The nanobody in this story sits on a patch of its target that is part greasy, part charged. One half is a helix face where small residues and leucine lie beside a pair of arginines; the other is an exposed β-strand with loops at its margins. A good binder has to fill the greasy spots, answer the charges and line up with the strand. The target is the UPF0102 protein F2799_07665 from an Actinomycetes bacterium. Every structure and every verdict below comes from computation, not from a laboratory measurement.

Target sequence: MHRRAKLGQAGEDFALKHYETAGYSLVAQNARTRLGELDLIVTRPGVLVFVEVRTRRAGSSNPLESIDRRKALQVRRTAGQWLAANTTPSGISELRIDAVGITVDSSGHLASLECLEGAL

Starting nanobody: EVQLVESGGGTVQPGGSLRLSCEVSGTGFSIDRMGWDRQAPGKQRELVATIILGDEIVYADSVKGRFAISRDKDKNTVYLEMNNLKPEDTAVYYCDVVVLYVGSKTMTRSWGQGTQVTVSS

Backbone model:
Amino acid sequence: MHRRAKLGQAGEDFALKHYETAGYSLVAQNARTRLGELDLIVTRPGVLVFVEVRTRRAGSSNPLESIDRRKALQVRRTAGQWLAANTTPSGISELRIDAVGITVDSSGHLASLECLEGAL
Amino acid sequence: EVQLVESGGGTVQPGGSLRLSCEVSGTGFSIDRMGWDRQAPGKQRELVATIILGDEIVYADSVKGRFAISRDKDKNTVYLEMNNLKPEDTAVYYCDVVVLYVGSKTMTRSWGQGTQVTVSS
């Protein structure tokens, strides 16, 4: 297993905890579609959120600097595919796509978390 | 506010065809997706077909090759051409759209009132 896969999973776990603390529940993690993979899908009453998670080691570049227009479009298309292929919980009337940037220190602990709601 | 006007349902014999339409009107939003869901008696609502931003089309497996979704580029109108209809296609068909209102960080999903399609001999 690659070192990046372990770092990425740690970032996703930190992001999930962030949303759980904010009152969201997990719908899916690392959900696959024909167009790609979605890092995190969470929900609260009335709202479904697709989350793109970017993880870096502390001291390197800002995790969210690497999200360009091409990646944002890819995430939106993949989210659309997931919506088409899956039954959403009843009562969902609002959809959102967030970007979360996470840095992790040399010991594997969370160094920073930046959440940009509706950024994508 | 977004408004949806559906039409085109009815009763046909097995093997028949129908064409559904849904006009999406209103101001102050952009459309992220347009499509059709259906709900048969006693079953959960399910996707039939949708057009996603960038003209990507998704069909449920049960309708591939028989149904065709399209849109009118001059209007916000989506069509569902249903061919070789089977009794299993009997359901209420709902226009299903997702819009992003100007200034909003969230997209809003709206359904129409539904139109009945009945396939019986």

Residues are numbered sequentially along each chain. On the target, the helix face includes Arg76, Arg77, Gly80, Leu83 and Ala84, and the strand runs from Glu94 to Ile97. In the starting model, the binder's CDR1 and CDR2 lie over the helix while CDR3 follows the strand.

## Trial 1: L53K + E56D + T106S + M107L

Four binder residues change at once. In CDR2, Leu53 packs against target Arg76, and Glu56 forms a salt bridge with Arg77 while touching Leu35. In CDR3, Thr106 rests on Glu94 and Arg96, and Met107 packs on Leu95 and Ile97 and pairs with Leu95 backbone to backbone.

Predicted affinity is lower, so the starting design remains the running best. The model finds no reliable placement for the variant, so its new contacts can't be read. One plausible problem is Lys53, which would bring positive charge towards Arg76, but the four mutations can't be separated.

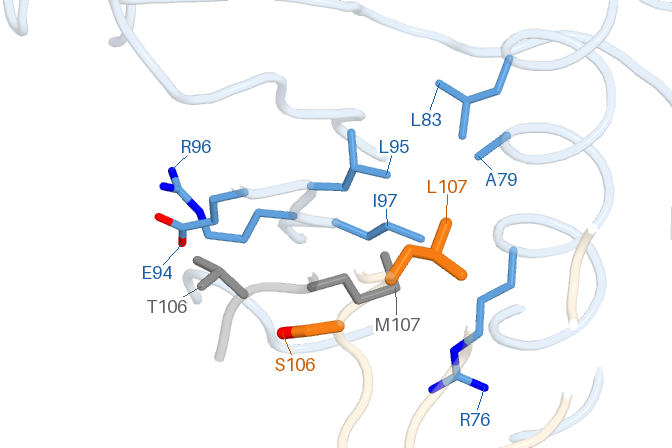
M107L + T106S near target residues Glu94, Leu95, Arg96 and Ile97, with the old side chains in gray, the new ones in orange and the target in blue. Each close-up shows one of several predicted models, with close polar atoms joined by dashes; the text goes by what most predictions agree on, which may be fewer bonds.

## Trial 2: K105Q

Lys105, in CDR3, makes only light contact with the target, brushing Leu95, Arg96, Glu117 and Gly118. Gln keeps a polar side chain but drops the positive charge.

The mutation is predicted to diminish binding, and the running best stands. The variant's pose is too uncertain to show what Gln105 does. Since this is a single change, the loss belongs to it, and a likely reason is that a positive charge near the acidic Glu117 is useful even without close contact.

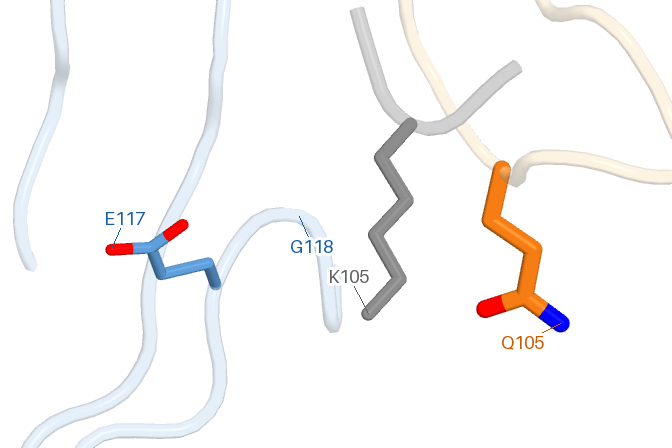
K105Q beside target residues Glu117 and Gly118.

## Trial 3: D32N + R33K

Both mutations fall in CDR1. Asp32 forms a salt bridge with target Arg76, while its neighbor Arg33 only grazes Leu83 and Ala84. Asn removes the negative charge at 32; Lys keeps the positive charge at 33.

The model expects weaker binding, leaving the running best unchanged. No dependable pose emerges for the pair. Losing the charge that answers Arg76 is a reasonable suspect, though R33K changes alongside it.

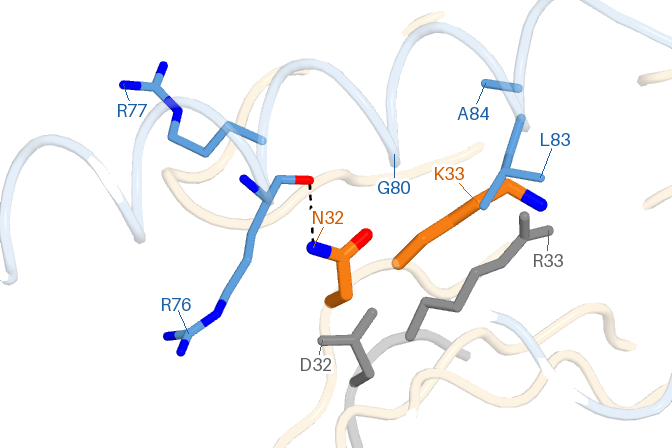
D32N + R33K near target residues Arg76, Arg77, Gly80, Leu83 and Ala84.

## Trial 4: S30T + T106S

Ser30, in CDR1, has no lasting contact with the target. Thr106, in CDR3, packs on Glu94 and Arg96. The two mutations swap similar small hydroxyl residues in opposite directions.

Predicted affinity is higher, and this double mutant becomes the running best. Thr30 still makes no lasting contact, whereas Ser106 now hydrogen-bonds to Glu94 and packs against it. That new polar contact may help, but the trial does not isolate it from S30T.

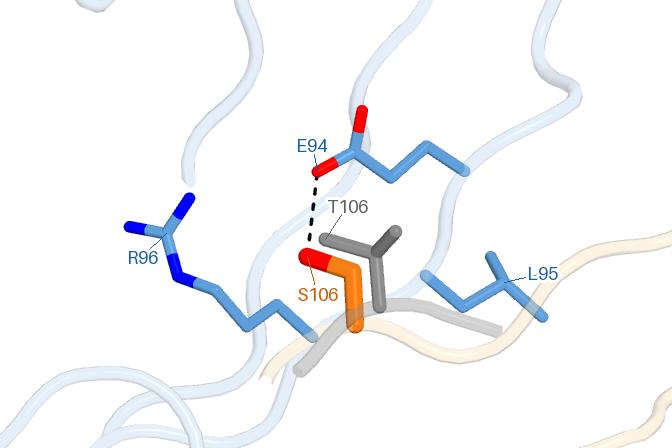
T106S at the strand, with target residues Glu94, Leu95 and Arg96.

## Trial 5: S106Y + T108Q

Ser106 holds its hydrogen bond to Glu94, and Thr108, also in CDR3, lightly touches Ser93. Tyr brings a large aromatic ring to the first position, and Gln a longer polar chain to the second.

This pair is predicted to bind less well, so the running best is kept. Tyr106 actually spreads over Val47, Glu94 and Arg96 and hydrogen-bonds to Arg96, while Gln108 still makes only slight contact, now with Ser93 and Glu94. The contacts alone do not explain the drop; the bond to Glu94 is gone, but new ones take its place.

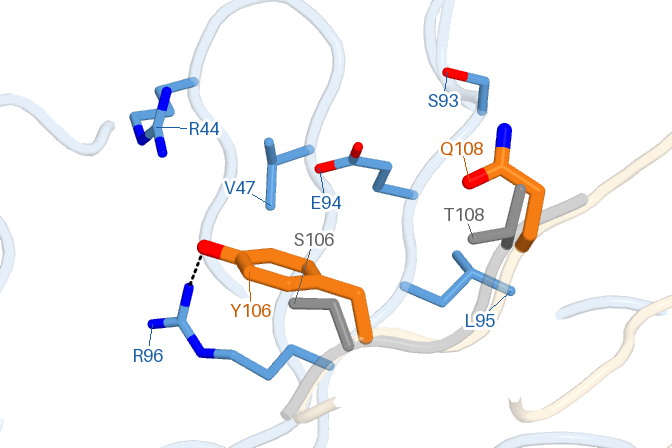
S106Y + T108Q, with target residues Val47, Ser93, Glu94 and Arg96.

## Trial 6: R33F

Arg33 lies over the helix, lightly touching Arg76, Ala79, Gly80 and Leu83. Phe replaces its charge with a greasy aromatic ring.

The swap is predicted to boost binding and gives a new running best. Phe33 packs on Leu83 and Ala84, and nearby Ile52 gains contact with Gln81. Because the mutation stands alone, the gain is its own. A nonpolar side chain probably suits this nonpolar spot better than an arginine does, especially with target Arg76 close by.

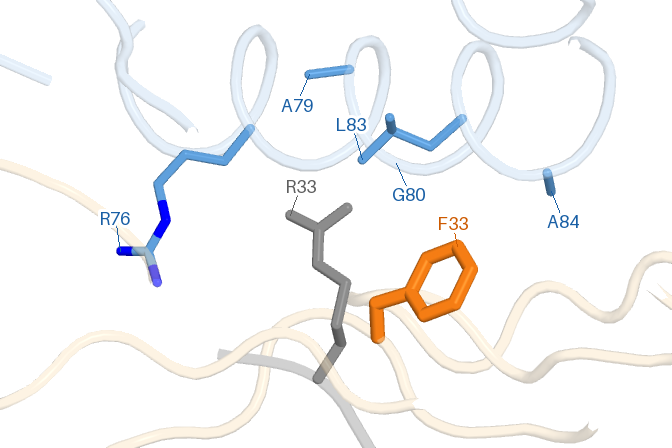
R33F over the target helix, near Arg76, Ala79, Gly80, Leu83 and Ala84.

## Trial 7: I52S + S106V

Ile52, in CDR2, packs on Gly80 and Gln81, and Ser106 keeps its hydrogen bond to Glu94. The mutations exchange characters: the greasy residue becomes polar, the polar one greasy.

Predicted affinity is much lower, and the running best holds. Ser52 has no steady contact, and Val106 packs on Glu94 and Arg96 but can't hydrogen-bond through its side chain. Contacts also vanish around Phe33, Leu53 and Glu56. Lost packing at 52 and lost polarity at 106 may both contribute.

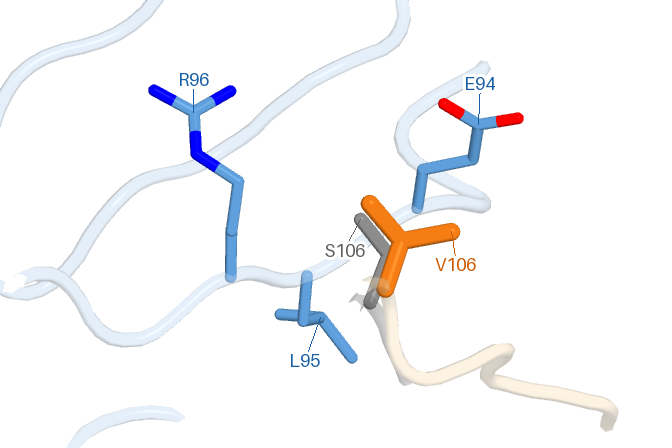
S106V beside target residues Glu94, Leu95 and Arg96.

## Trial 8: F33L + R109H

Phe33 packs on Leu83 and Ala84. Arg109, at the end of CDR3, pairs backbone to backbone with Ser93 and packs on Leu95. Leu keeps position 33 greasy but not aromatic; His is smaller than Arg and less reliably charged.

Binding is predicted to suffer badly, so neither mutation is carried forward. The computed pose is not trustworthy enough to say where the contacts go, and the two changes can't be told apart here.

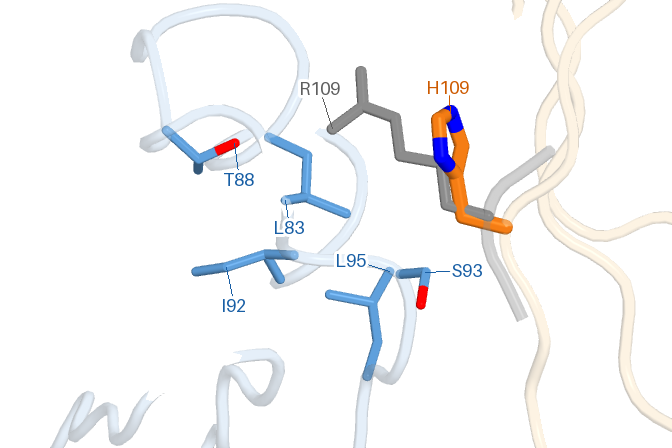
R109H near target residues Thr88, Ser93 and Leu95, with the variant laid onto the earlier design's pose.

## Trial 9: E56A + M107F

Glu56 forms a salt bridge with target Arg34 and packs on Leu35. Met107 packs on Leu95 and Ile97 while its backbone pairs with Leu95. Ala removes nearly all of the first side chain; Phe makes the second bulkier.

The design comes out with lower predicted affinity, and the running best survives. Phe107 keeps the backbone pairing and the packing, and reaches Arg76 as well. Ala56 merely brushes Leu35. The missing negative charge at 56 is the clearest loss, though a poor fit for Phe107 can't be excluded.

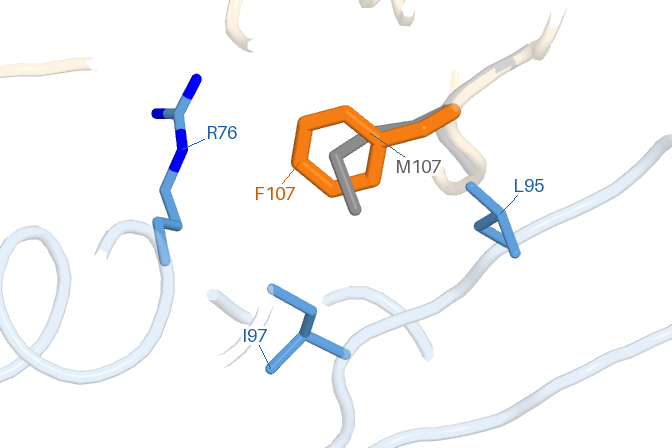
M107F near target residues Arg76, Leu95 and Ile97.

## Trial 10: F33D + S106T

Phe33 sits on Leu83 and Ala84; Ser106 hydrogen-bonds to Glu94. Asp puts a negative charge on the greasy spot, and Thr restores the starting residue at 106.

The pair is predicted to cut binding sharply, and the running best stays put. With no settled pose, the contacts are unknown. A charged side chain facing leucine and alanine is a likely fault, but S106T may share the blame.

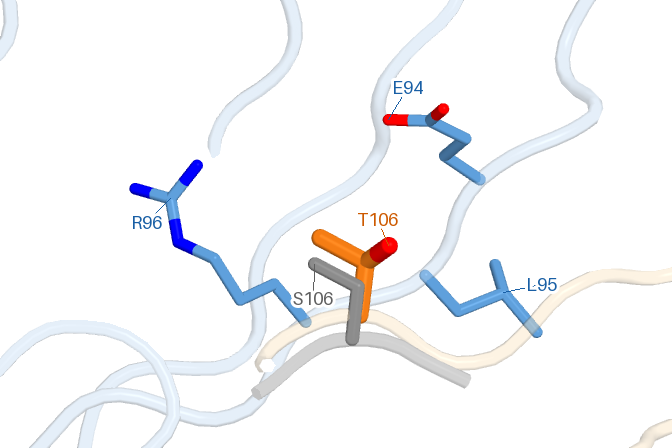
S106T beside target residues Glu94, Leu95 and Arg96.

## Trial 11: D32Y + F33L

Asp32 forms the salt bridge with Arg76, and Phe33 packs on Leu83 and Ala84. Tyr trades the charge for an aromatic ring with a hydroxyl group, while Leu offers a smaller greasy side chain.

Higher predicted affinity makes this the running best. Tyr32 packs on Arg76 and hydrogen-bonds to the backbone of Arg76 and Gly80; Leu33 still packs on Leu83. Asp55 gains a salt bridge with Arg77, while Glu56 loses its link to Arg34. Tyr32's broader set of contacts may outweigh the lost charge pair, though F33L changes with it.

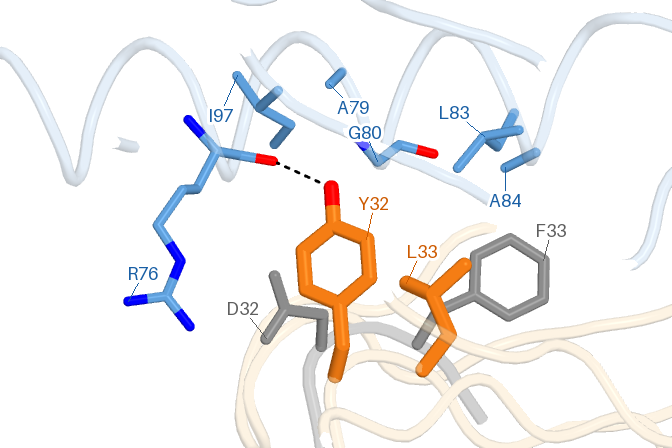
D32Y + F33L on the helix face, near target residues Arg76, Gly80, Leu83 and Ala84.

## Trial 12: L33F + E56D

Leu33 packs on Leu83, and Glu56 forms a salt bridge with Arg77. Phe returns to position 33, and Asp shortens the acidic side chain at 56.

Predicted affinity falls steeply, so the running best is retained. Phe33 still packs on Leu83 and Asp56 still pairs with Arg77, but Ile52 loses Gln81 and Asp55 loses its salt bridge with Arg77. The shorter Asp may disturb its surroundings, although the trial can't separate it from L33F.

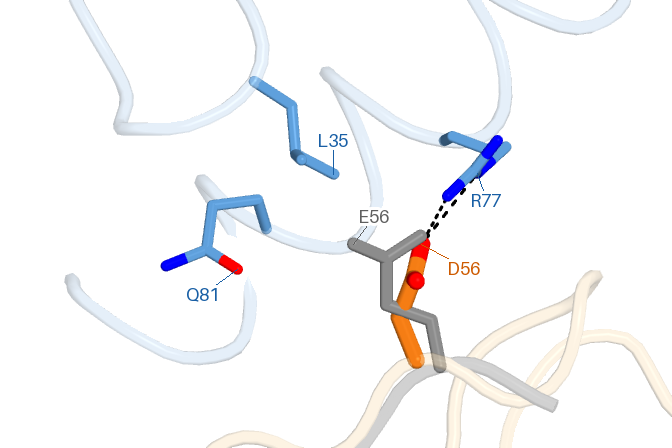
E56D near target residues Leu35, Arg77 and Gln81.

## Trial 13: Y32R + V58I

Tyr32 packs on Arg76 and hydrogen-bonds to the backbone of Arg76 and Gly80. Val58, beside CDR2's charged residues, packs on Ala84. The first mutation brings in a positive charge; the second adds a little greasy bulk.

Binding is predicted to be far weaker, and the running best remains. Arg32 sits near Arg76, like charge facing like, while Ile58 packs on Gln81 and Ala84. Leu53, Asp55 and Glu56 all lose contacts with Arg77. Charge repulsion at position 32 is the likeliest cause, though V58I is not cleared.

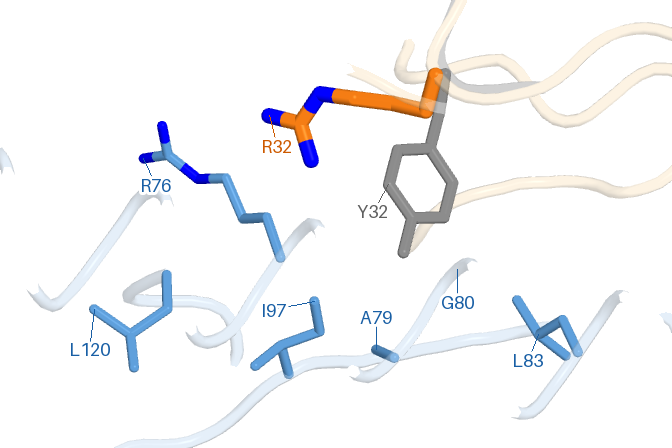
Y32R near target residues Arg76, Ala79, Gly80 and Leu83.

## Trial 14: L33F + V98I + L100Q + K105R

Leu33 packs on Leu83, Val98 on Leu95, and Lys105 on Glu117; Leu100 has no steady contact. Three of the mutations keep the character of the old side chain, while L100Q turns a greasy one polar.

The combination is predicted to strengthen binding and becomes the running best. Phe33 and Ile98 keep their partners, Gln100 grazes Arg76, and Arg105 lightly touches Arg96, Glu117 and Gly118. Glu56 also packs on Gln81, and Ser106 on Arg96. Slightly fuller greasy packing may help, but no single mutation can claim the gain.

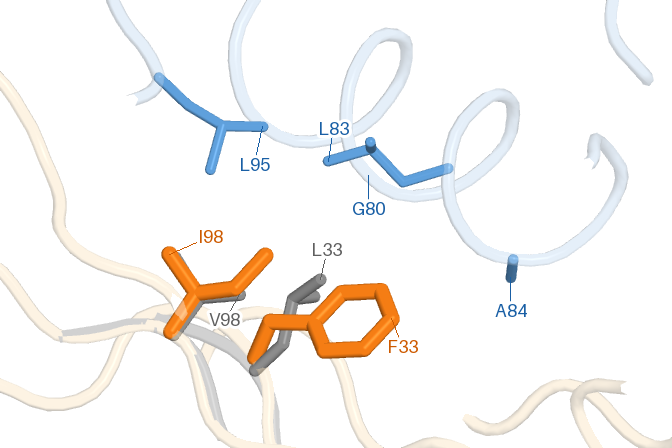
L33F + V98I near target residues Gly80, Leu83, Ala84 and Leu95.

## Trial 15: S106H + R109Q

Ser106 hydrogen-bonds to Glu94 and packs on Arg96 too. Arg109 pairs with Ser93 through its backbone and packs on Ser93 and Leu95. His is bulkier than Ser, and Gln lacks Arg's charge.

A large drop in predicted affinity leaves the running best in place. The model gives no firm pose, so the cause stays open: the bulk at 106, the change at 109, or both.

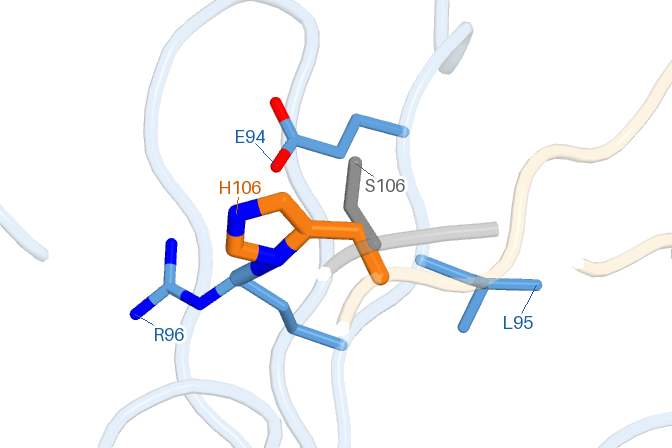
S106H beside target residues Glu94, Leu95 and Arg96.

## Trial 16: D55T + S106E

Asp55 forms a salt bridge with Arg77, and Ser106 hydrogen-bonds to Glu94. Thr removes one negative charge, and Glu adds another elsewhere.

The model predicts much poorer binding, and the running best is untouched. Thr55 barely meets Arg77, while Glu106 packs on Arg96 but lies close to Glu94, which has the same charge. Glu56 loses its contacts with Arg77 and Gln81. Both mutations plausibly put charge in the wrong balance.

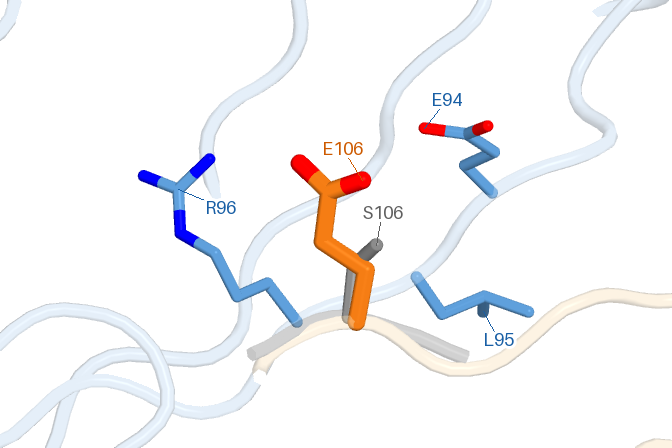
S106E near target residues Glu94, Leu95 and Arg96.

## Trial 17: I98L

Ile98 packs on Leu95. Leu has the same number of atoms and is just as greasy, but branches at a different point.

This small change is predicted to diminish binding severely, so the running best stands. Leu98 only skims Leu83 and Leu95, Tyr32 loses its bond to Gly80, and Glu56 loses Arg77 and its packing on Gln81. With one mutation, the verdict is isolated: side-chain shape probably matters here, not just greasiness.

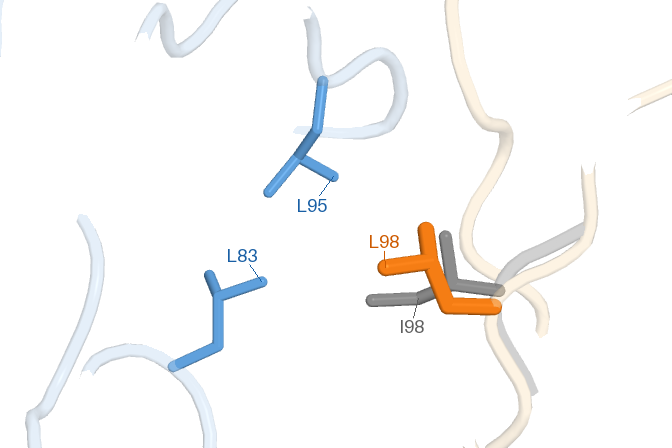
I98L near target residues Leu83 and Leu95.

## What this target wants from a binder

The overall best is the design from trial 14, with a predicted affinity far higher than the starting nanobody's. It carries S30T, D32Y, R33F, V98I, L100Q, K105R and T106S.

Final design: EVQLVESGGGTVQPGGSLRLSCEVSGTGFTIYFMGWDRQAPGKQRELVATIILGDEIVYADSVKGRFAISRDKDKNTVYLEMNNLKPEDTAVYYCDVIVQYVGSRSMTRSWGQGTQVTVSS

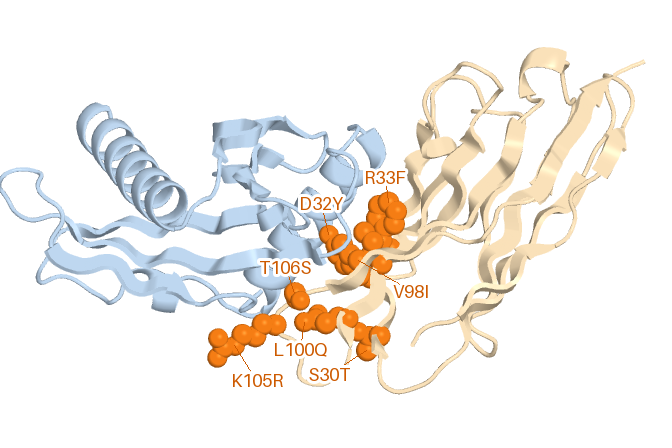
The whole final complex, with the target in pale blue, the binder in pale orange and the side chains that differ from the start as orange spheres.

Over the helix, the predictions favor a greasy residue at 33, facing Leu83. Phe clearly beats Arg there; Phe and Leu both appear in improved designs, and their ranking is unresolved. Tyr at 32 looks favorable beside Arg76, while Arg at 32 looks risky. Ile52 and Val58 supply further greasy contact.

Arg77 calls for negative charge, supplied by Asp55 and Glu56. Every design that altered either one fared worse, always alongside other mutations, so keeping both is the cautious choice.

Along the strand, Ile at 98 is strongly preferred to Leu. Ser at 106 suits Glu94: the larger, greasy or acidic replacements all came in losing combinations, though never alone. Met107 and Arg109 pair with the strand through their backbones, and their side chains are best left as they are, since no replacement tried there came through. At 105, a positive charge looks better than neutral Gln.

The things to avoid are positive charge added near Arg76, negative charge near Glu94, and polar or charged side chains on the greasy helix spot.